# An antibody Fv against a subtilisin inhibitor domain

A tyrosine, next to a proline in a surface loop, is the only aromatic residue in this site on the subtilisin inhibitor domain-containing protein of Amycolatopsis acidiphila. All structures and binding outcomes here were predicted from modeled complexes, and none was measured.

Target sequence: MVVLPHAASAAEPEQALVHASPQNDCKLNVRAGADVGSTLLATLSCTNYTTCVSATDVPCGPYATGGVYTCVGSDGKQLTDNRWAEVAWRAPQKSYVAVGCAVFRA

Starting Fv: VH: QVQLQQSGAELMKPGASVKISCKATGYSITDFAMEWVKQRPGHGLEWIGEIKARYGSTNYNEKFKGKATFTADTSSNTAYMQLSSLTSEDSAVYYCARGLRPLSGTLDYWGQGTSVTVSS VL: DIKMTQSPSSMYASLGERVTITCKASQDVEDYVSWFQQKPGKSPKTLIYRADKLEDGVPSRFSGSGSGQDYSLTISSLEYEDMGIYYCLQYLLTPLTFGSGTKLEIK

Predicted structure:
Amino acid sequence: MVVLPHAASAAEPEQALVHASPQNDCKLNVRAGADVGSTLLATLSCTNYTTCVSATDVPCGPYATGGVYTCVGSDGKQLTDNRWAEVAWRAPQKSYVAVGCAVFRA
Amino acid sequence: QVQLQQSGAELMKPGASVKISCKATGYSITDFAMEWVKQRPGHGLEWIGEIKARYGSTNYNEKFKGKATFTADTSSNTAYMQLSSLTSEDSAVYYCARGLRPLSGTLDYWGQGTSVTVSS
Amino acid sequence: DIKMTQSPSSMYASLGERVTITCKASQDVEDYVSWFQQKPGKSPKTLIYRADKLEDGVPSRFSGSGSGQDYSLTISSLEYEDMGIYYCLQYLLTPLTFGSGTKLEIK
């Protein structure tokens, strides 16, 4: 699937990018709903990415509360959380990544 | 000189629909979410939801799903909220407000408000 | 949904007085709290975002503080123009939720 990122114009704020982390084997699932049981749309790597649909000072937020998931957090420890971020993978249709398992880059 | 200009007051009958406009000047509505807020007299502020026009994405407060529908016309730089099946509970002032991109909080500029009165 | 419990619901204060309004979130909101002022007949105006950051053009007598679940707005020296209704908002999780408001009146 080829999704052209929405290019920022010279006058626009930067979009945050979403990709996987090495701590999670460079895998980050993009899902149709905010739940690990929802349809898997794609698995991102540490080298490919998508963009956040939200641009508040909450990174890729505000977040939706959804199903519980477990992964390796940014501190290198097991994380259990339920916060999900909407991404532009298949906009305008909704898609989500698990916040605690993702890396958000400006 | 960011400015959000809303459409004027509406007197409505129960069961009707109304569409409120919010025209942005000083920025493009594709760059920021547009938030919608309800204020009933004496009841404070209630978030209805938002539209992110760049992505065609909408998020609704569950309380307003089926009541409110958001659209945007990027060529006129205008966002819209439609309220359907109006009842007296929908009598309120409705605001649009800009959501911020990365460096500041949300709801930094507000429209002047649109009063909707539903006669019973 | 995150409930924002705002207090007091109303208060009277004198010119020059220090005023503090509080909001307690039903869970940790990680400092993603904004404060708004609504003067009679006007739309809300943002004062503070991210718990303690002053919005451009807002007088320095306004300040915000707090963390976790507990947040405050302080007016260091009350002026006549500060009369109105104040609201907090959490914007960490959807739905965004406001406090019930504090009506500030001047004696």
């Amino acid at each position: 699937m080829v999704v052209l990122p929405h290019a920022a114009s010279a006058a626009e704020p930067e979009q945050a990018l979403v990709h996987a982390s090495p701590q999670n084997d460079c895998k980050l699932n993009v899902r149709a709903g905010a739940d690990v049981g929802s349809t898997l749309l794609a698995t991102l790597s540490c080298t490919n990415y998508t963009t956040c649909v939200s641009a508040t000072d909450v990174p890729c937020g505000p977040y939706a509360t959804g199903g519980v998931y477990t992964c390796v957090g940014s501190d290198g420890k097991q994380l259990t959380d339920n916060r999900w971020a909407e991404v532009a993978w298949r906009a305008p249709q909704k898609s989500y990544v698990a916040v605690g398992c993702a890396v958000f880059r400006a | 000189q960011v400015q959000l200009q809303q459409s004027g007051a509406e007197l409505m009958k129960p069961g009707a629909s109304v569409k409120i406009s919010c025209k942005a000047t000083g920025y493009s509505i594709t760059d920021f979410a547009m938030e919608w807020v309800k204020q009933r007299p004496g009841h404070g502020l209630e978030w209805i939801g938002e539209i992110k026009a760049r992505y065609g994405s909408t998020n609704y407060n569950e309380k307003f799903k089926g009541k409110a529908t958001f659209t945007a016309d990027t060529s006129s730089n205008t966002a819209y909220m439609q309220l359907s099946s109006l009842t007296s509970e929908d009598s309120a002032v409705y605001y649009c407000a800009r959501g911020l991109r990365p460096l500041s909080g949300t709801l930094d500029y507000w429209g002047q408000g649109t009063s909707v009165t539903v006669s019973s | 949904d995150i409930k924002m419990t705002q207090s007091p619901s109303s208060m009277y204060a004198s010119l020059g007085e220090r005023v503090t309004i509080t909001c307690k979130a039903s869970q940790d909101v990680e400092d993603y709290v904004s404060w708004f002022q609504q003067k009679p007949g006007k739309s809300p105006k943002t004062l503070i975002y991210r718990a303690d950051k002053l919005e451009d053009g807002v007088p320095s007598r306004f300040s915000g503080s707090g963390s976790g679940q507990d947040y405050s707005l302080t007016i260091s020296s009350l002026e006549y123009e500060d009369m109105g209704i104040y609201y907090c908002l959490q914007y960490l999780l959807t739905p965004l939720t406001f406090g019930s408001g504090t009506k500030l009146e001047i004696k």

Numbering runs sequentially along each chain. Binder residues are marked VH or VL, and each variant was built on the reference, the best design up to that point.

## CDR-H2 and CDR-H1

VH Y55->F/S57->I versus the starting design: predicted advantage to the variant. VH Y55 had hydrogen-bonded to target Q15 and packed on V53, A88 and A91; phenylalanine kept that packing and rested against Q15 instead. VH S57 had hydrogen-bonded to target E86, whereas isoleucine packed against V53, E86 and P92. This largely nonpolar patch seemed to suit hydrophobic side chains, although neither substitution was tested alone. The pair entered the reference.

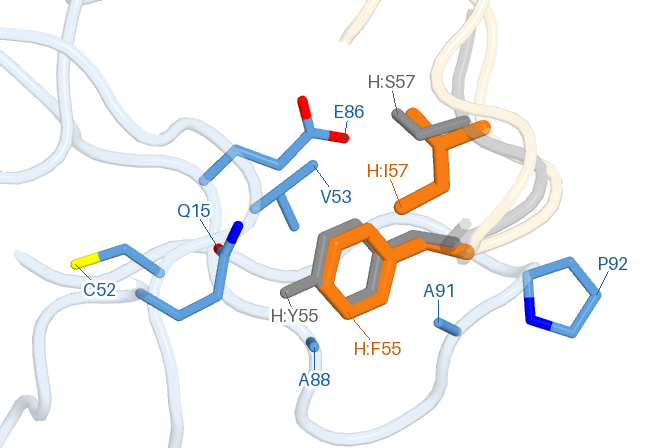
VH Y55->F/S57->I near target Q15, V53, E86, A88, A91 and P92, with old side chains gray, new ones orange and target residues blue. Each close-up shows one of several predicted models, with close polar atoms joined by dashes; the text counts only contacts that most of the models share.

When introduced into this binder, VH D31->N/N59->A was predicted to impair binding. Asparagine at VH 31 removed a negative charge near target E12 and packed on E12 and P13. However, VH N59 had hydrogen-bonded to target E86 and K94, and alanine merely grazed K94. The salt bridge from VH K52 to target E86 also disappeared. Damage to this polar network may have outweighed any relief of repulsion.

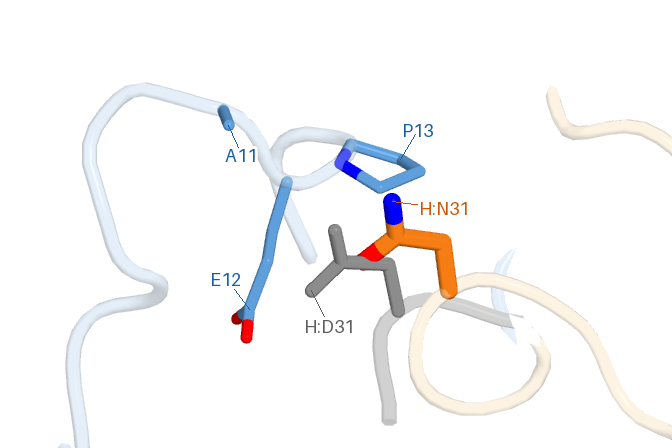
VH D31->N beside target A11, E12 and P13.

## The VL loops and CDR-H3

The modeled interface after VL L96->A was plausibly much less stable. This CDR-L3 leucine had packed on target P62, and the variant could not be placed reliably on the target. Alanine was probably too short to reach the proline ring.

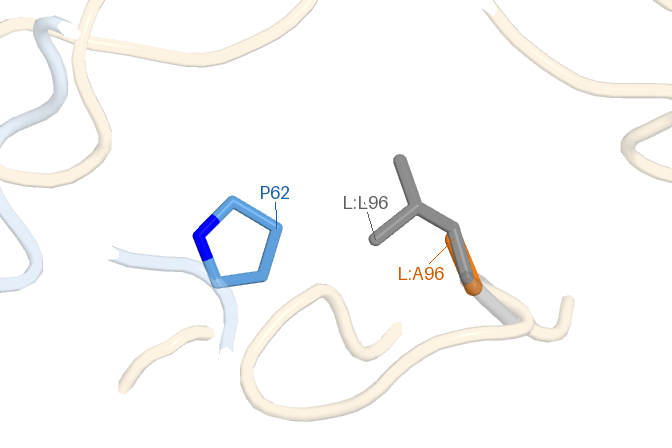
VL L96->A near target P62, with the variant overlaid on the reference pose.

VL E30->G versus the reference: a large predicted advantage to the reference. The CDR-L1 glutamate had formed a salt bridge with target R83, and with glycine the pose became uncertain. Losing the charge pair was a likely cause, perhaps compounded by a more flexible loop.

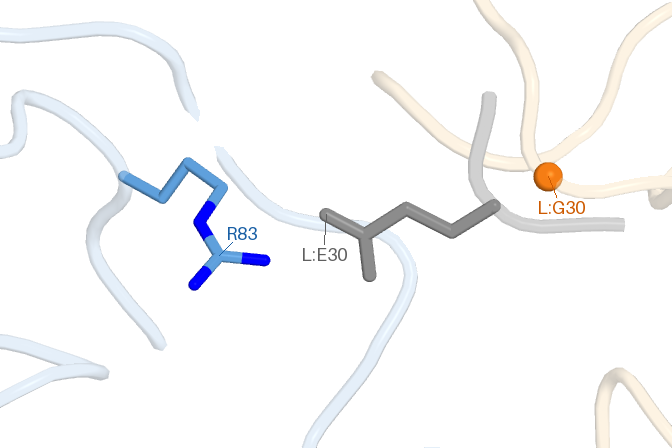
VL E30->G near target R83.

Introducing VH P102->G/VL L93->I was predicted to weaken binding. VH P102 in CDR-H3 had packed on target A55, while glycine only brushed A55, T56 and D57. Isoleucine at VL 93 packed on target Y63 and R83 as leucine had, and VH R101 gained contact with target P13. The contacts pointed toward the missing proline, but the pairing left blame unresolved.

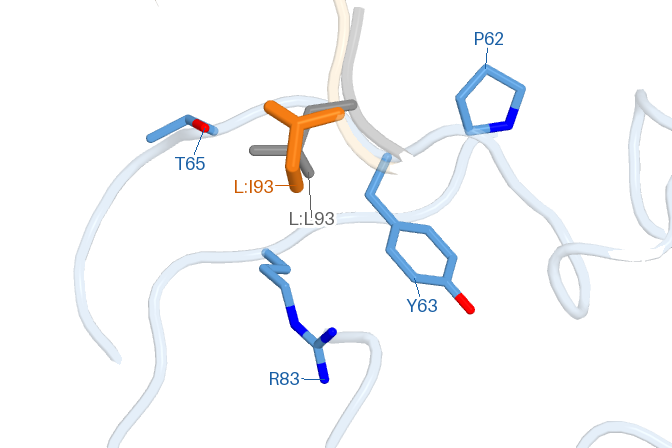
VL L93->I among target P62, Y63, T65 and R83.

After VH L100->M/VL L96->G, the computed interface was plausibly less stable. VH L100 had packed on target T56 and P62; methionine made only glancing contact with S54, A55 and T56. Glycine at VL 96 held no lasting contact, so target P62 lost its leucine partners. The contacts did not explain why this setback was milder than that of VL L96->A alone.

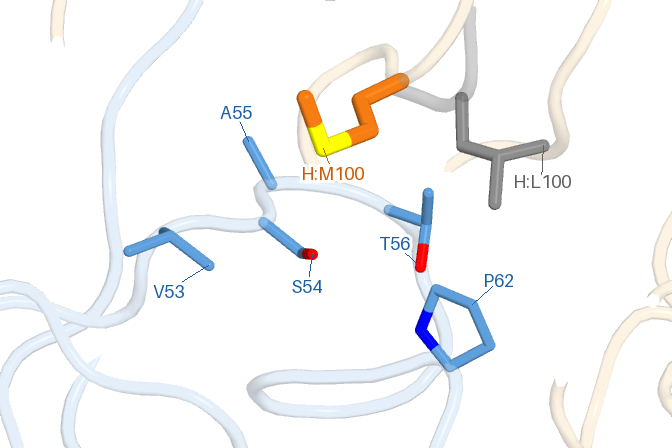
VH L100->M near target V53, S54, A55, T56 and P62.

## Backbone contacts in CDR-H2 and CDR-L3

VH T58->W versus the reference: the prediction strongly favored the reference. The backbone hydrogen bond from VH 58 to target K94 survived, and tryptophan added no contact. Elsewhere, VL L93 lost its packing on target R83. The bulky ring may have disturbed the binder itself, but the contacts left the size of the loss unexplained.

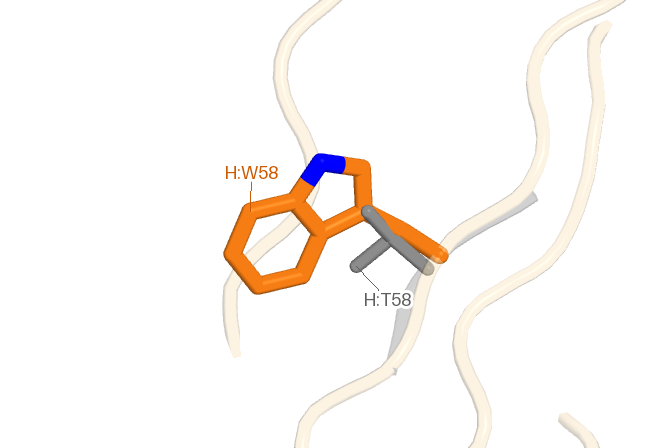
VH T58->W, with no target residue close enough to be drawn.

In this binder, VL L92->S was predicted to impair binding severely. Serine retained the backbone-to-backbone hydrogen bond with target Y63 but lacked leucine's packing on that residue. The pose shifted: VH L100 left target T56, VH P102 left A55, and VL Y32 lost its hydrogen bond to the D57 backbone. Nonpolar contact with the tyrosine apparently helped orient the whole Fv.

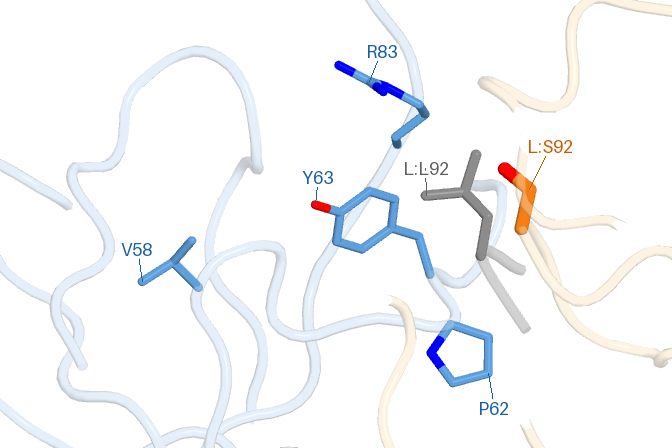
VL L92->S near target V58, P62, Y63 and R83.

## Facing target A55 to P62

The modeled interface with VH L100->W was plausibly far less stable. Tryptophan still packed on target P62 but gave up leucine's contact with T56. Since methionine had also fitted poorly, leucine's compact, branched shape probably mattered more than hydrophobicity alone.

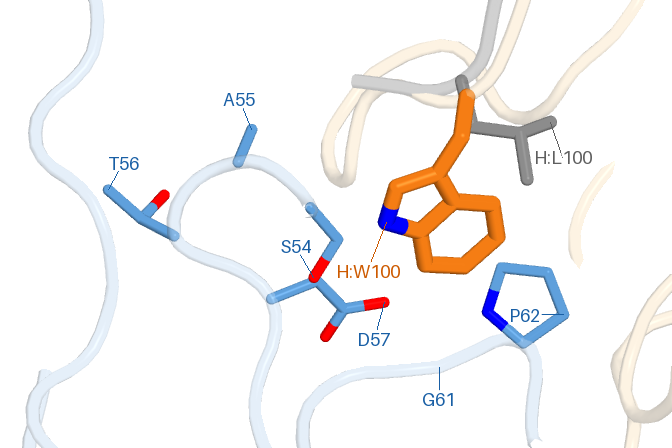
VH L100->W near target S54, A55, T56, D57, G61 and P62.

VH P102->A versus the reference: predicted advantage to the reference. Packing on target A55 gave way to a backbone-to-backbone hydrogen bond with it, apparently a poor exchange. As with glycine, removing the proline ring may have cost both contact surface and loop rigidity.

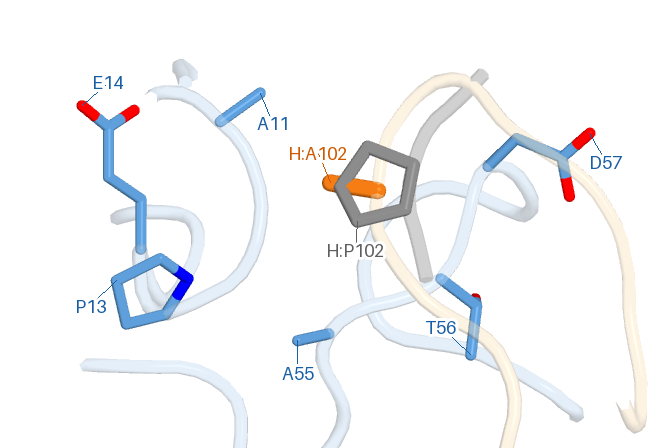
VH P102->A near target P13, A55, T56 and D57.

Placed in the reference, VL L96->Y was expected to weaken binding greatly. Where leucine had packed on target P62, tyrosine yielded no dependable pose. With smaller residues also faring badly, this position seemed to need a nonpolar side chain of about leucine's size.

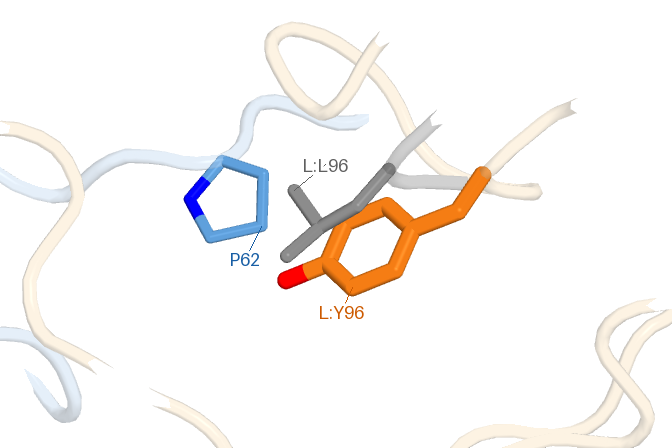
VL L96->Y near target P62.

## Around target R83

The computed interface after VL E30->K was plausibly much less stable. The salt bridge was gone, and lysine scarcely reached target R83. VL Y32 and Y91 lost their hydrogen bonds to target D57, and VL Y91 no longer packed on V58. Like charges may have repelled, but the glycine result suggested that losing the acid was already costly.

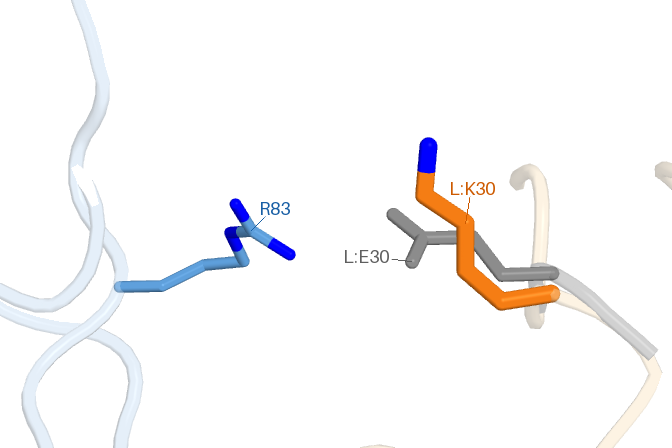
VL E30->K near target R83.

## CDR-H3 and CDR-L3

VH R101->Y/VL L93->P versus the reference: a large predicted advantage to the reference. VH R101 had made a backbone-to-backbone hydrogen bond with target A55, and VL L93 had packed on target Y63 and R83. The variant had no trustworthy pose. Proline could have distorted CDR-L3, or tyrosine could have crowded CDR-H3; the effects could not be separated.

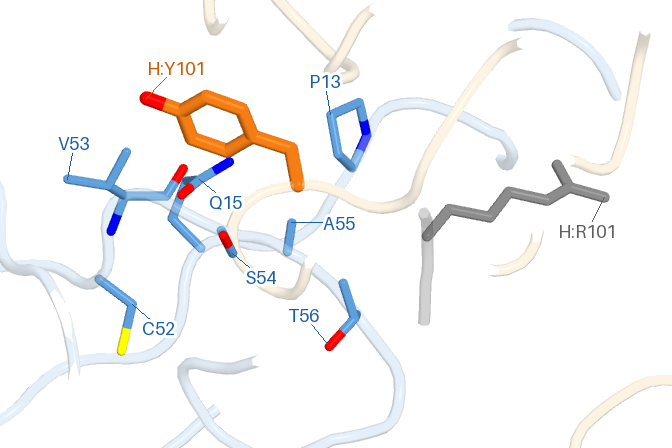
VH R101->Y near target P13, Q15, V53, S54, A55 and T56, with the variant overlaid on the reference pose.

When introduced, VH L103->R was predicted to improve binding. Leucine had only grazed target D57, and arginine made no persistent contact, so the contacts did not explain the gain. Arginine may have suited an exposed position near an acidic residue, though no salt bridge appeared. The substitution joined the reference.

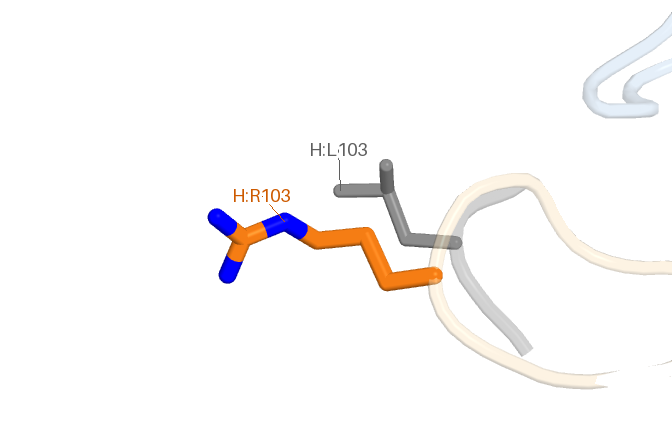
VH L103->R, with no target residue near enough to be shown.

The modeled interface after VL T94->Y was plausibly more stable. Threonine had packed on target P62 and hydrogen-bonded to the Y63 backbone through both its main chain and its side chain. Tyrosine lost the side-chain bond, kept the rest and added packing on Y63. VH L100 gained packing on target P62, while VH I57 lost contact with E86. Broader coverage of the proline and tyrosine probably paid for those losses, and the substitution was kept.

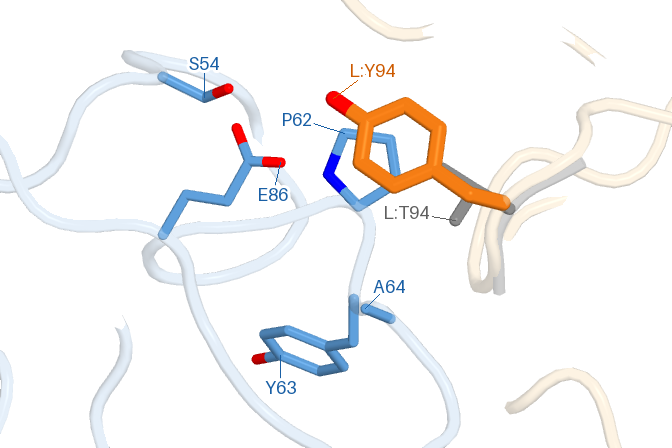
VL T94->Y near target S54, P62, Y63, A64 and E86.

## What the target wants

The best design combined VH Y55->F/S57->I/L103->R with VL T94->Y. It was predicted to bind far better than the starting Fv, with a confidently modeled interface.

Final Fv: VH: QVQLQQSGAELMKPGASVKISCKATGYSITDFAMEWVKQRPGHGLEWIGEIKARFGITNYNEKFKGKATFTADTSSNTAYMQLSSLTSEDSAVYYCARGLRPRSGTLDYWGQGTSVTVSS VL: DIKMTQSPSSMYASLGERVTITCKASQDVEDYVSWFQQKPGKSPKTLIYRADKLEDGVPSRFSGSGSGQDYSLTISSLEYEDMGIYYCLQYLLYPLTFGSGTKLEIK

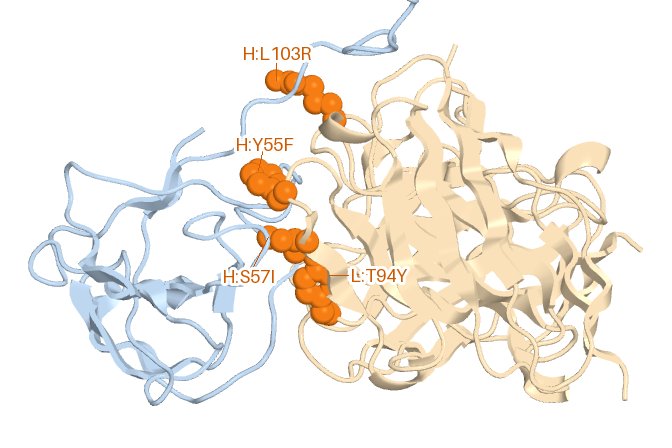
The final complex, with the target pale blue, the binder pale orange and side chains that differ from the start as orange spheres.

The predictions favored close nonpolar packing around target P62 and Y63: leucines at VL 92, VL 96 and VH 100, and tyrosine at VL 94, with the CDR-L3 backbone bonded to Y63. They also favored proline at VH 102 against target A55, and hydrophobic residues at VH 55 and 57, tested together, over the target V53 patch. Arginine was preferred to leucine at VH 103, for unclear reasons.

Among polar contacts, the models favored an acid at VL 30 opposite target R83. The best design also kept VH K52 and N59 around target E86, and VL Y32 and Y91 on target D57 and V58. The predictions argued against shrinking the leucines around target P62 and Y63, removing or reversing the VL 30 charge, and placing bulky aromatics at VL 96, VH 100 or VH 58.